# Mutating a nanobody against Spore-associated protein A

The target was Spore-associated protein A from Streptomyces.

Target sequence: MAPSASAAAAGAYGCAGNQIDSYQVKTSGGAVYGNIYLYYDSSTGKNCAVNVATSAGAYGKPTFKFVMLVKCVAGTSAGSTCVQDTYIQDPTNTGVNYSQYAGPVSISAAGRCISVTGIISLSSGPTSSQAAYTGNATHCG

Starting nanobody, numbered sequentially along the chain: QVQLVESGGGLVQPGRSLRLSCAASGYSSNIFGMAWYRQAPGKQRELVASILSGGMTSYADSVKGRFTISRDNGKNTVYLQMNSLKPEDTAVYYCNVNFEDYWGQGTQVTVSS

Structure prediction before any mutation:
């Protein structure tokens, strides 16, 4: 179940549409380094995600921040493992660091499930002290 | 039960190559990233290389240009090609899934003349 996050306004961080879900990006110790916000724009049929750092997750400092949307293969059931059909991610290369958030990333997934992933590191690139969230298949409409 | 099985380690001379592989099984959740860590005697375990499901890679400075991480798309197998090996690469190498605190036995790499 996605944890509650502080509300982001509809159409925030470059995403259009209304927020339909949120997920906390936590370290193994439970510290929340980021919040992923998931939006759906009914006019385009696109899902859009951003991963916004918290102060504990180095908001305001250029560090590795990452968000990814995956469209699952046909026939995937909600709650199951999302086998990747297509994806979109931000950033696409190592060495790219953001101060506030990663994204927006948008994908059309009508009739398919999606999966959301986010990472917040306190340094460049993934580290053992980073926070991560990855979801199973969801929003399968 | 989650299992991580590393293989491909060995004793080699400096300048030679090794290819490590890791099979991950028992995962029921989405695997968005895989990584190789290493631990030399008396040292902390350190990240060597990582690869995310979208193909993005990252490397420790000490191995850039010499090591290459890869994975089979659609499979839970990750590889580490280690070229131009140096004595300081001597360590037990561990694979890792989703950057979680869960580890296999590792595979020993020893680089010695």
């Amino acid at each position: 179940m996605a944890p509650s996050a502080s509300a982001a306004a509809a159409g925030a961080y470059g995403c259009a549409g209304n927020q339909i879900d949120s997920y906390q990006v936590k370290t193994s110790g439970g510290a929340v380094y980021g919040n992923i916000y998931l939006y759906y724009d009914s006019s385009t049929g696109k899902n859009c995600a951003v991963n916004v750092a918290t102060s504990a997750g180095a908001y305001g400092k250029p560090t590795f921040k990452f968000v990814m949307l995956v469209k699952c293969v046909a026939g995937t059931s909600a709650g199951s493992t999302c086998v990747q059909d297509t994806y979109i991610q931000d950033p696409t290369n190592t060495g790219v660091n953001y101060s506030q958030y990663a994204g927006p990333v948008s994908i059309s997934a009508a009739g398919r499930c999606i999966s959301v992933t986010g990472i917040i590191s306190l340094s460049s690139g993934p580290t053992s002290s980073q926070a991560a969230y990855t979801g199973n298949a969801t929003h399968c409409g | 039960q989650v299992q991580l099985v590393e293989s491909g380690g060995g004793l080699v001379q400096p300048g030679r190559s090794l290819r490590l592989s890791c099979a991950a099984s028992g995962y029921s959740s989405n695997i968005f990233g895989m990584a190789w860590y290493r631990q030399a005697p008396g040292k902390q375990r350190e990240l060597v290389a990582s690869i995310l499901s979208g193909g993005m890679t990252s490397y420790a400075d000490s191995v850039k240009g010499r090591f290459t991480i890869s994975r089979d798309n659609g499979k839970n197998t990750v590889y580490l090609q280690m070229n131009s090996l140096k004595p300081e690469d001597t360590a037990v190498y561990y694979c890792n899934v989703n950057f979680e605190d869960y580890w296999g036995q590792g595979t020993q790499v020893t680089v010695s003349s």

Every structure and binding outcome here came from computation rather than experiment.

## Mutant 1

With arginine in place of Asn30 in CDR1 and isoleucine in place of Met56 in CDR2, the nanobody was predicted to bind far better. Asn30 had hydrogen-bonded to the target's Ser115; the longer arginine bonded to Gln84 and Thr117 and lay against Cys82. Ile56 kept methionine's hydrophobic target partners, Phe64, Phe66 and Pro91, but gave up Thr92 through Thr94. The binder's Gly54 backbone also gained a bond to target Gln89. Neither mutation could be credited separately, and both entered the incumbent.

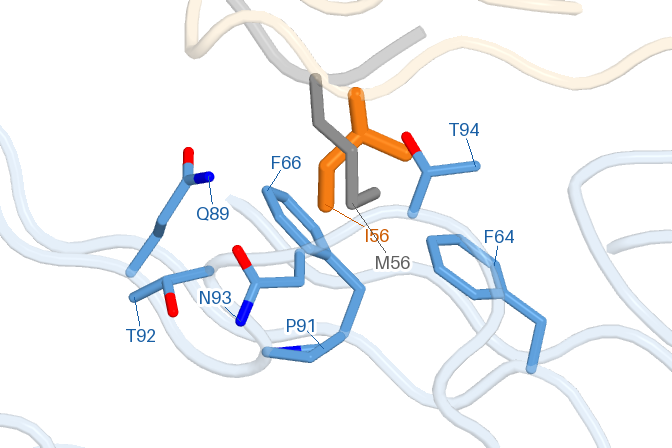
Isoleucine (orange) in place of Met56 (gray), with target residues including Phe64, Phe66 and Pro91 in blue. Throughout, dashed lines are the polar contacts of just the one model drawn; the description keeps to bonds found in a majority of the models.

## Mutant 2

The mutant with leucine in place of Phe99, in CDR3, was expected to bind worse. The ring had rested on target Pro126, whereas leucine met Gln130. Despite some gains elsewhere, the binder's Arg30 lost its bond to target Gln84, and its Phe32 left target Ala132. An aromatic face may suit this edge of the site better than a branched chain. Phe99 stayed.

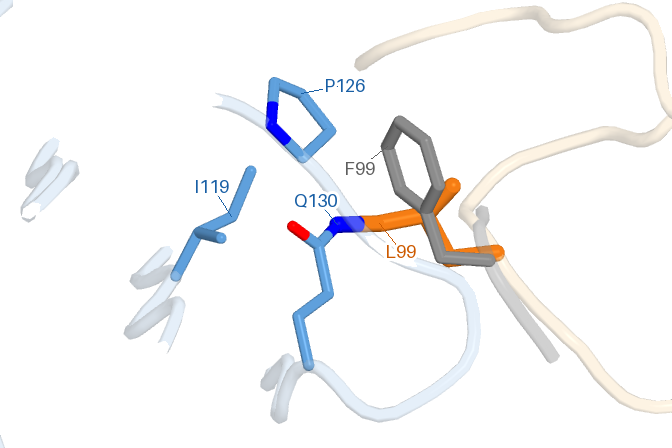
Leucine in place of Phe99, with target Ile119, Pro126 and Gln130.

## Mutant 3

With phenylalanine in place of Ser50 and isoleucine in place of Ser58, predicted affinity fell far below the incumbent's. Both CDR2 serines had only grazed target Pro126. The mutant yielded no reliable pose, so its contacts could not be read. Bulky replacements may have crowded that target loop, and both serines were retained.

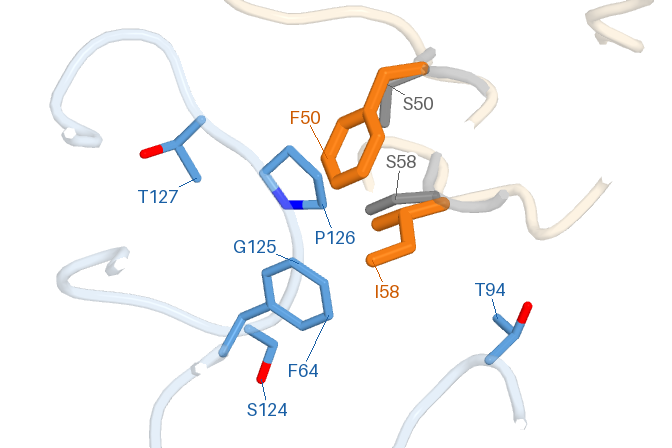
Phenylalanine and isoleucine in place of Ser50 and Ser58, laid onto the earlier pose near target Ser124 through Thr127.

## Mutant 4

Serine in place of Phe32 in CDR1, with glutamine in place of Gly54 in CDR2, made for a far worse predicted binder. Phe32 had covered Thr117, Ile119, Ala132 and Thr134 on the target's strands. In an altered pose, serine touched Ile119 and hydrogen-bonded to Gln130. Binder position 54 lost its backbone bond to target Gln89 and merely brushed Thr134. Losing either the ring's broad surface or glycine's backbone freedom could have been responsible. Neither mutation was kept.

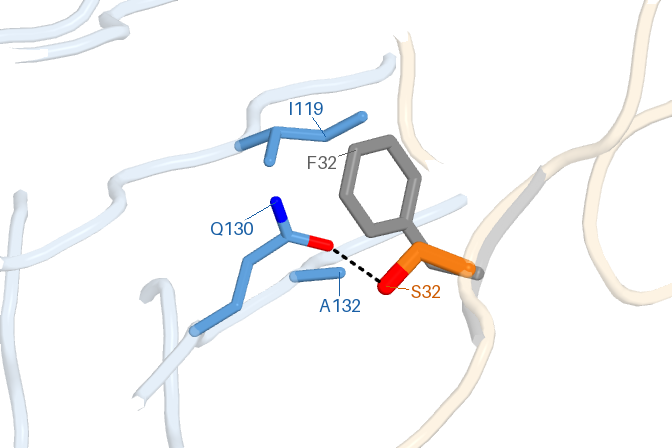
Serine in place of Phe32, with the old binder laid onto the new pose beside target Ile119, Gln130 and Ala132.

## Mutant 5

After isoleucine went in place of Ser28 and lysine in place of Arg30, both in CDR1, modelled binding was greatly reduced. Ser28 had bonded to target Thr81 through its backbone, while Arg30 had engaged target Cys82, Gln84 and Thr117. No trustworthy pose emerged. Lysine cannot reproduce arginine's flat array of hydrogen-bond donors, which may have mattered, but the isoleucine could also have been at fault. The incumbent stood.

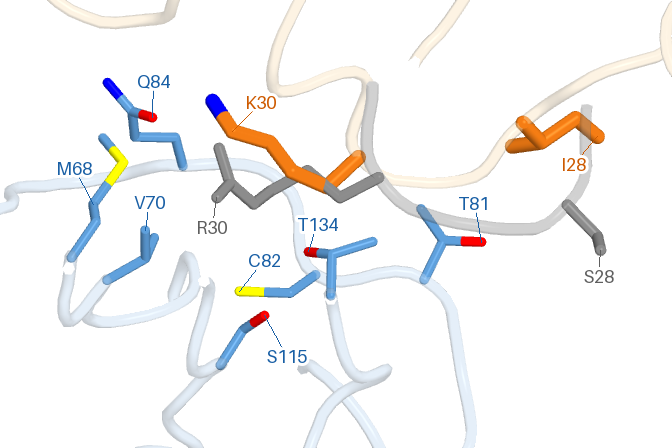
Isoleucine and lysine in place of Ser28 and Arg30, laid onto the earlier pose near target Thr81, Cys82 and Gln84.

## Mutant 6

Given valine in place of Leu52, in CDR2, the nanobody was predicted to outbind the incumbent. Leucine had touched target Phe64, Phe66 and Ile119; valine sat against Ile119 and Pro126. The binder's Arg30 exchanged its bond to target Gln84 for bonds to Ser115 and Thr134 and contact with Val70, while its Gly54 let go of target Gln89. The shorter side chain perhaps let the loops settle more comfortably while preserving a hydrophobic contact. Val52 was carried forward.

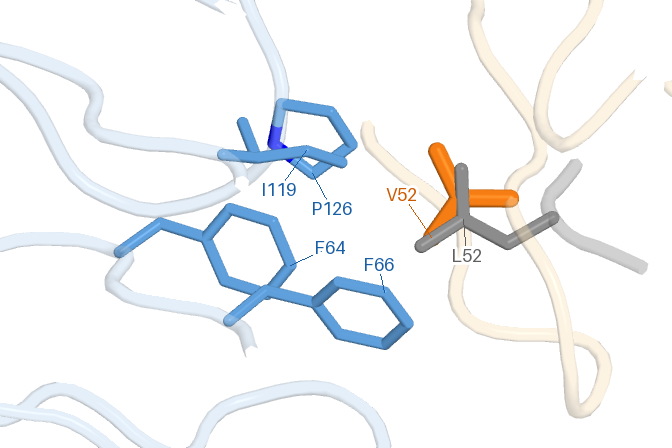
Valine in place of Leu52, with target Phe64, Phe66, Ile119 and Pro126.

## Mutant 7

With asparagine in place of Phe32 and arginine in place of Gly54, the nanobody was computed to bind far worse. It could not be placed with confidence. A small polar amide had replaced the ring covering target Ile119 and Ala132, and a long charged chain had appeared where glycine skimmed target Gln89 and Thr92. Either might have disrupted the fit, and both were dropped.

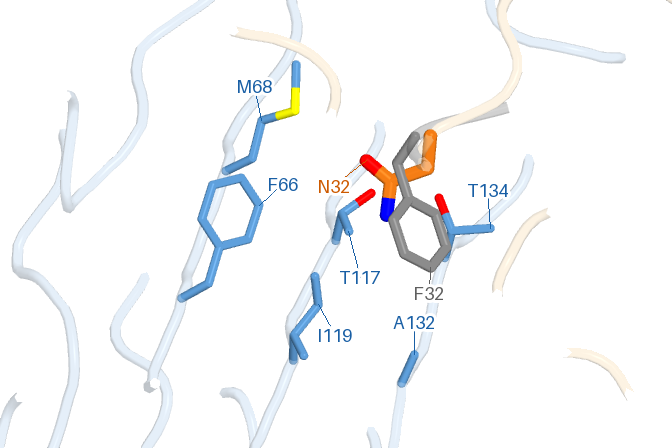
Asparagine in place of Phe32, laid onto the earlier pose near target Thr117, Ile119, Ala132 and Thr134.

## Mutant 8

The mutant carrying aspartate in place of Ser29 and tryptophan in place of Val52 was expected to bind far worse. Ser29, in CDR1, had made only glancing contact with target Thr81, Thr134 and Asn136, whereas Val52 had nestled against target Ile119 and Pro126. Crowding by the indole seemed the likelier cause, though with no dependable pose and a new charge as well, this remained a guess. Neither mutation was adopted.

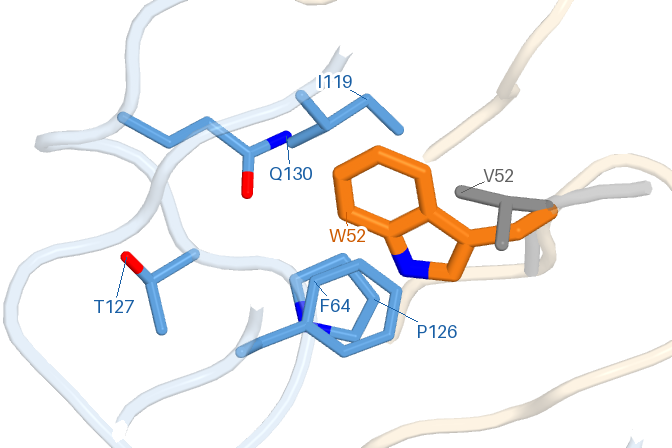
Tryptophan in place of Val52, laid onto the earlier pose near target Phe64, Ile119 and Pro126.

## Mutant 9

With proline in place of Phe32 and leucine in place of Phe99, predicted affinity decreased relative to the incumbent. On the target, proline retained Ile119 and Ala132 but lost Thr117 and Thr134, while leucine met Ala132 instead of Gln130. CDR2 contacts shifted, and the binder's Arg30 lost target Val70 and Ser115. Proline's nonpolar ring may have partly substituted for phenylalanine, since the drop was milder than with polar residues there, although the accompanying mutations differed. Both phenylalanines stayed.

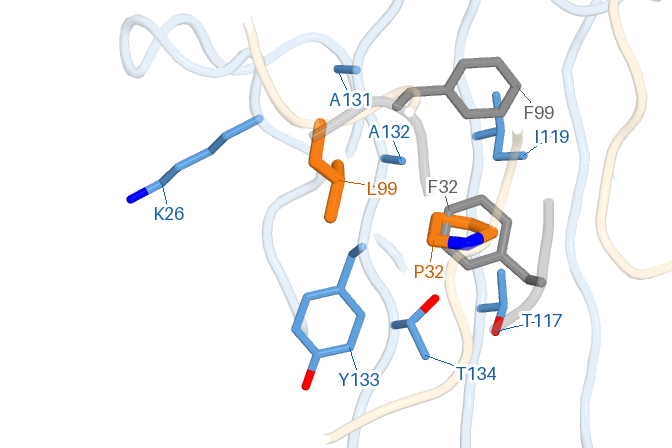
Proline and leucine in place of Phe32 and Phe99, with target residues including Thr117, Ile119, Ala132 and Thr134.

## Mutant 10

Tyrosine in place of Val52 gave a far worse predicted binder. No convincing pose was found, and this time a single mutation was responsible. Valine had beaten leucine, and both aromatic mutants had fared badly, suggesting that the space beside target Ile119 and Pro126 suited a compact side chain. Val52 remained.

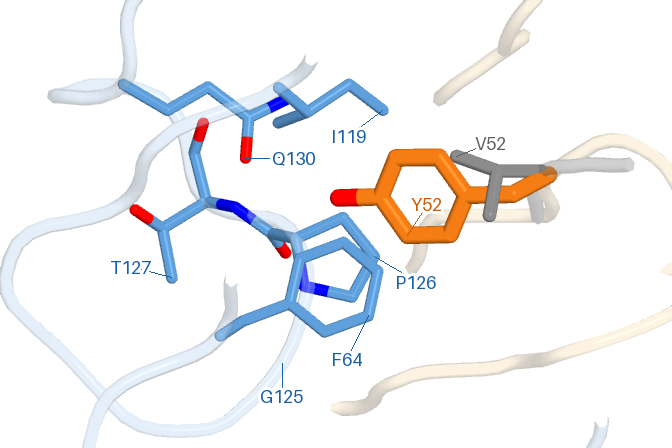
Tyrosine in place of Val52, laid onto the earlier pose near target Phe64, Ile119 and Pro126.

## Mutant 11

Modelled binding improved with threonine in place of Ser28 and alanine in place of Gly33, both in CDR1. Thr28 kept the backbone bond to target Thr81, and position 33 had no persistent target contact before or after. The only gain was between binder Val52 and target Phe66, so the contacts explained little. Either added methyl group might have steadied the loop. This mutant became the incumbent.

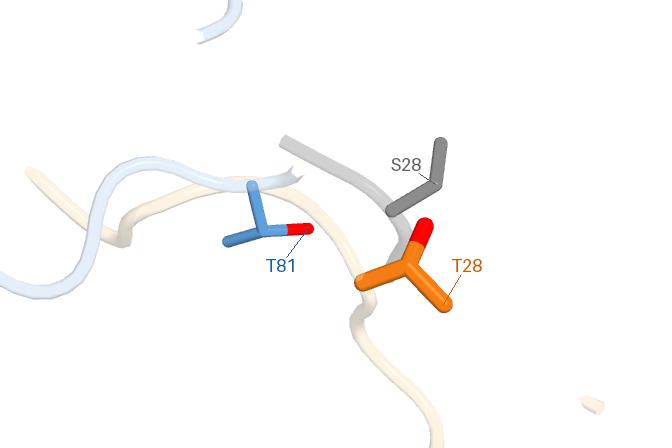
Threonine in place of Ser28, beside target Thr81.

## Mutant 12

Carrying serine in place of Phe32 and leucine in place of Ile56, the nanobody was predicted to fall far short of the incumbent. Serine touched target Thr117 and hydrogen-bonded to Thr134 but abandoned Ile119 and Ala132. The binder's Phe99 picked up those two, apparently without making good the loss. Leu56 kept isoleucine's partners, while binder Arg30 and Ser53 lost their bonds to target Thr134 and Gln89, respectively. The pair was discarded.

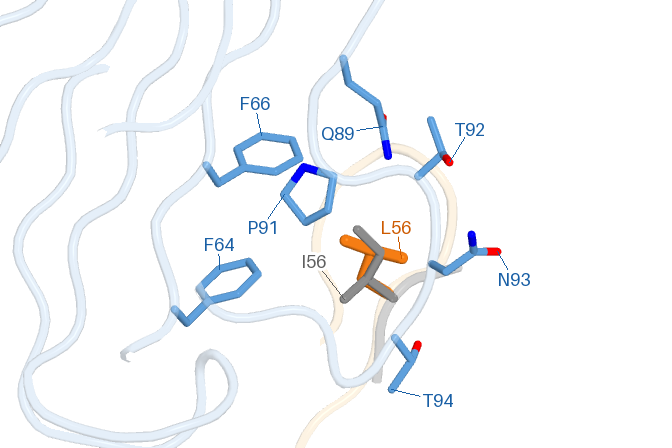
Leucine in place of Ile56, with target residues including Phe64, Phe66 and Pro91.

## Mutant 13

With only leucine in place of Ile56, the nanobody was predicted to bind worse. Both isomers touched target Phe64, Phe66 and Pro91 through Asn93. Elsewhere, however, binder Arg30 lost target Val70 and Ser115, and binder Ser50 lost its bond to the target's Pro126 backbone. Isoleucine's branching close to the main chain may have seated the binder better, and it stayed. The milder decline implied that Ser32 had caused the additional damage in mutant 12.

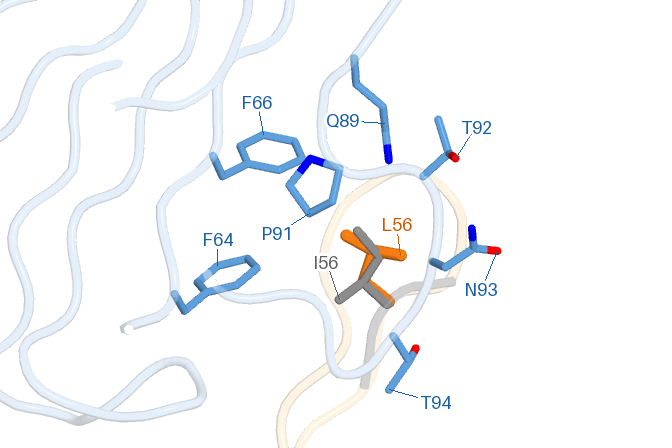
Leucine in place of Ile56, beside target Phe64, Phe66, Gln89 and Pro91 through Thr94.

## Mutant 14

The mutant with aspartate in place of Phe32 and arginine in place of Ser53 was computed to bind far worse. Ser53, in CDR2, had lain against target Met68 and bonded to Gln89 through both backbone and side chain. The new pose was too uncertain to interpret. Arginine may not have fitted, and burying a carboxylate against target Ile119 and Ala132 would probably have been costly. The incumbent was unchanged.

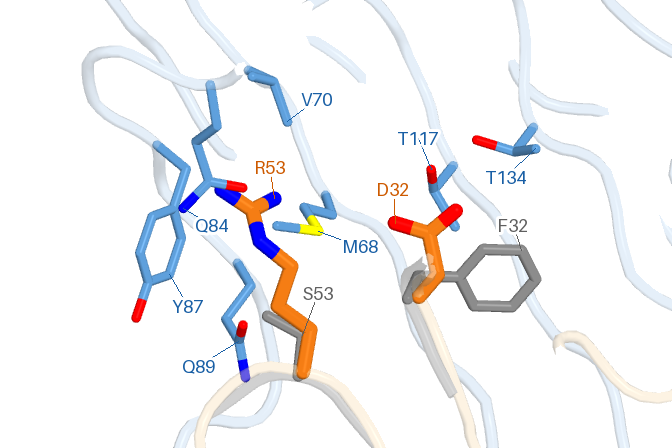
Aspartate and arginine in place of Phe32 and Ser53, laid onto the earlier pose near target Met68, Gln89, Thr117 and Thr134.

## Mutant 15

Serine in place of Ala33 lowered predicted affinity relative to the incumbent. Neither residue touched the target consistently, so the contacts offered no explanation. A hydroxyl may have been less welcome than a plain methyl within the nanobody's own structure. Ala33 was kept.

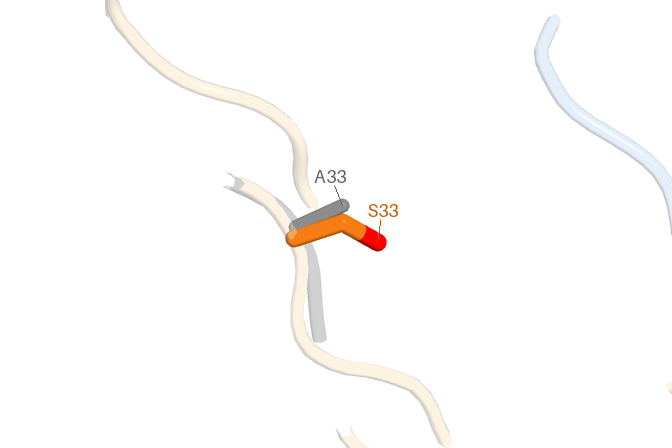
Serine in place of Ala33, with no target residue close enough to be drawn.

## What the predictions favored

The best design was mutant 11, predicted to bind far better than the start through a confidently modelled interface. Its new residues were Thr28, Arg30, Ala33, Val52 and Ile56.

Final sequence: QVQLVESGGGLVQPGRSLRLSCAASGYTSRIFAMAWYRQAPGKQRELVASIVSGGITSYADSVKGRFTISRDNGKNTVYLQMNSLKPEDTAVYYCNVNFEDYWGQGTQVTVSS

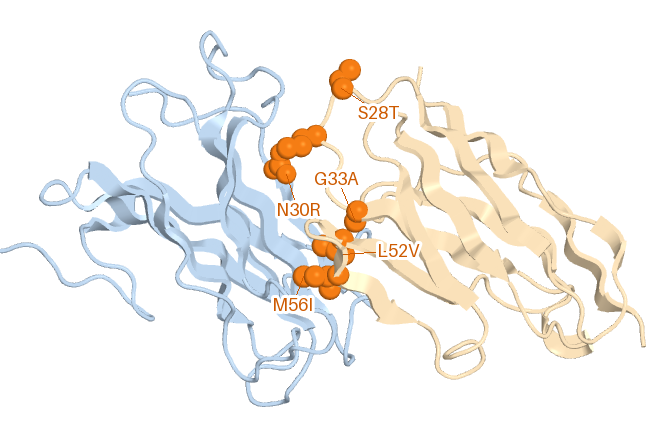
The whole final complex, with the target pale blue, the binder pale orange and side chains that differ from the start as orange spheres.

In CDR1, the predictions favored a broad hydrophobic ring, Phe32, over target Thr117, Ile119, Ala132 and Thr134. Beside it, a long hydrogen-bond donor, Arg30, reached target Ser115, Thr117 and Thr134, although its contribution was never isolated. Thr28 and Ala33 helped as a pair, possibly indirectly.

In CDR2, they favored compact, beta-branched hydrophobes: Val52 against target Phe66, Ile119 and Pro126, and Ile56 against target Phe64, Phe66 and the Pro91 loop. Small polar residues completed that surface, with Ser53 at target Gln89, and Ser50 and Ser58 along the target's Pro126 loop. In CDR3, phenylalanine was preferred at 99, beside target Gln130.

The predictions argued against polar residues at binder position 32, aromatics at 52, serine at 33, and even the seemingly conservative leucine at 52, 56 or 99. Larger side chains at 50, 53, 54 and 58 also looked unpromising, though that evidence came only from double mutants.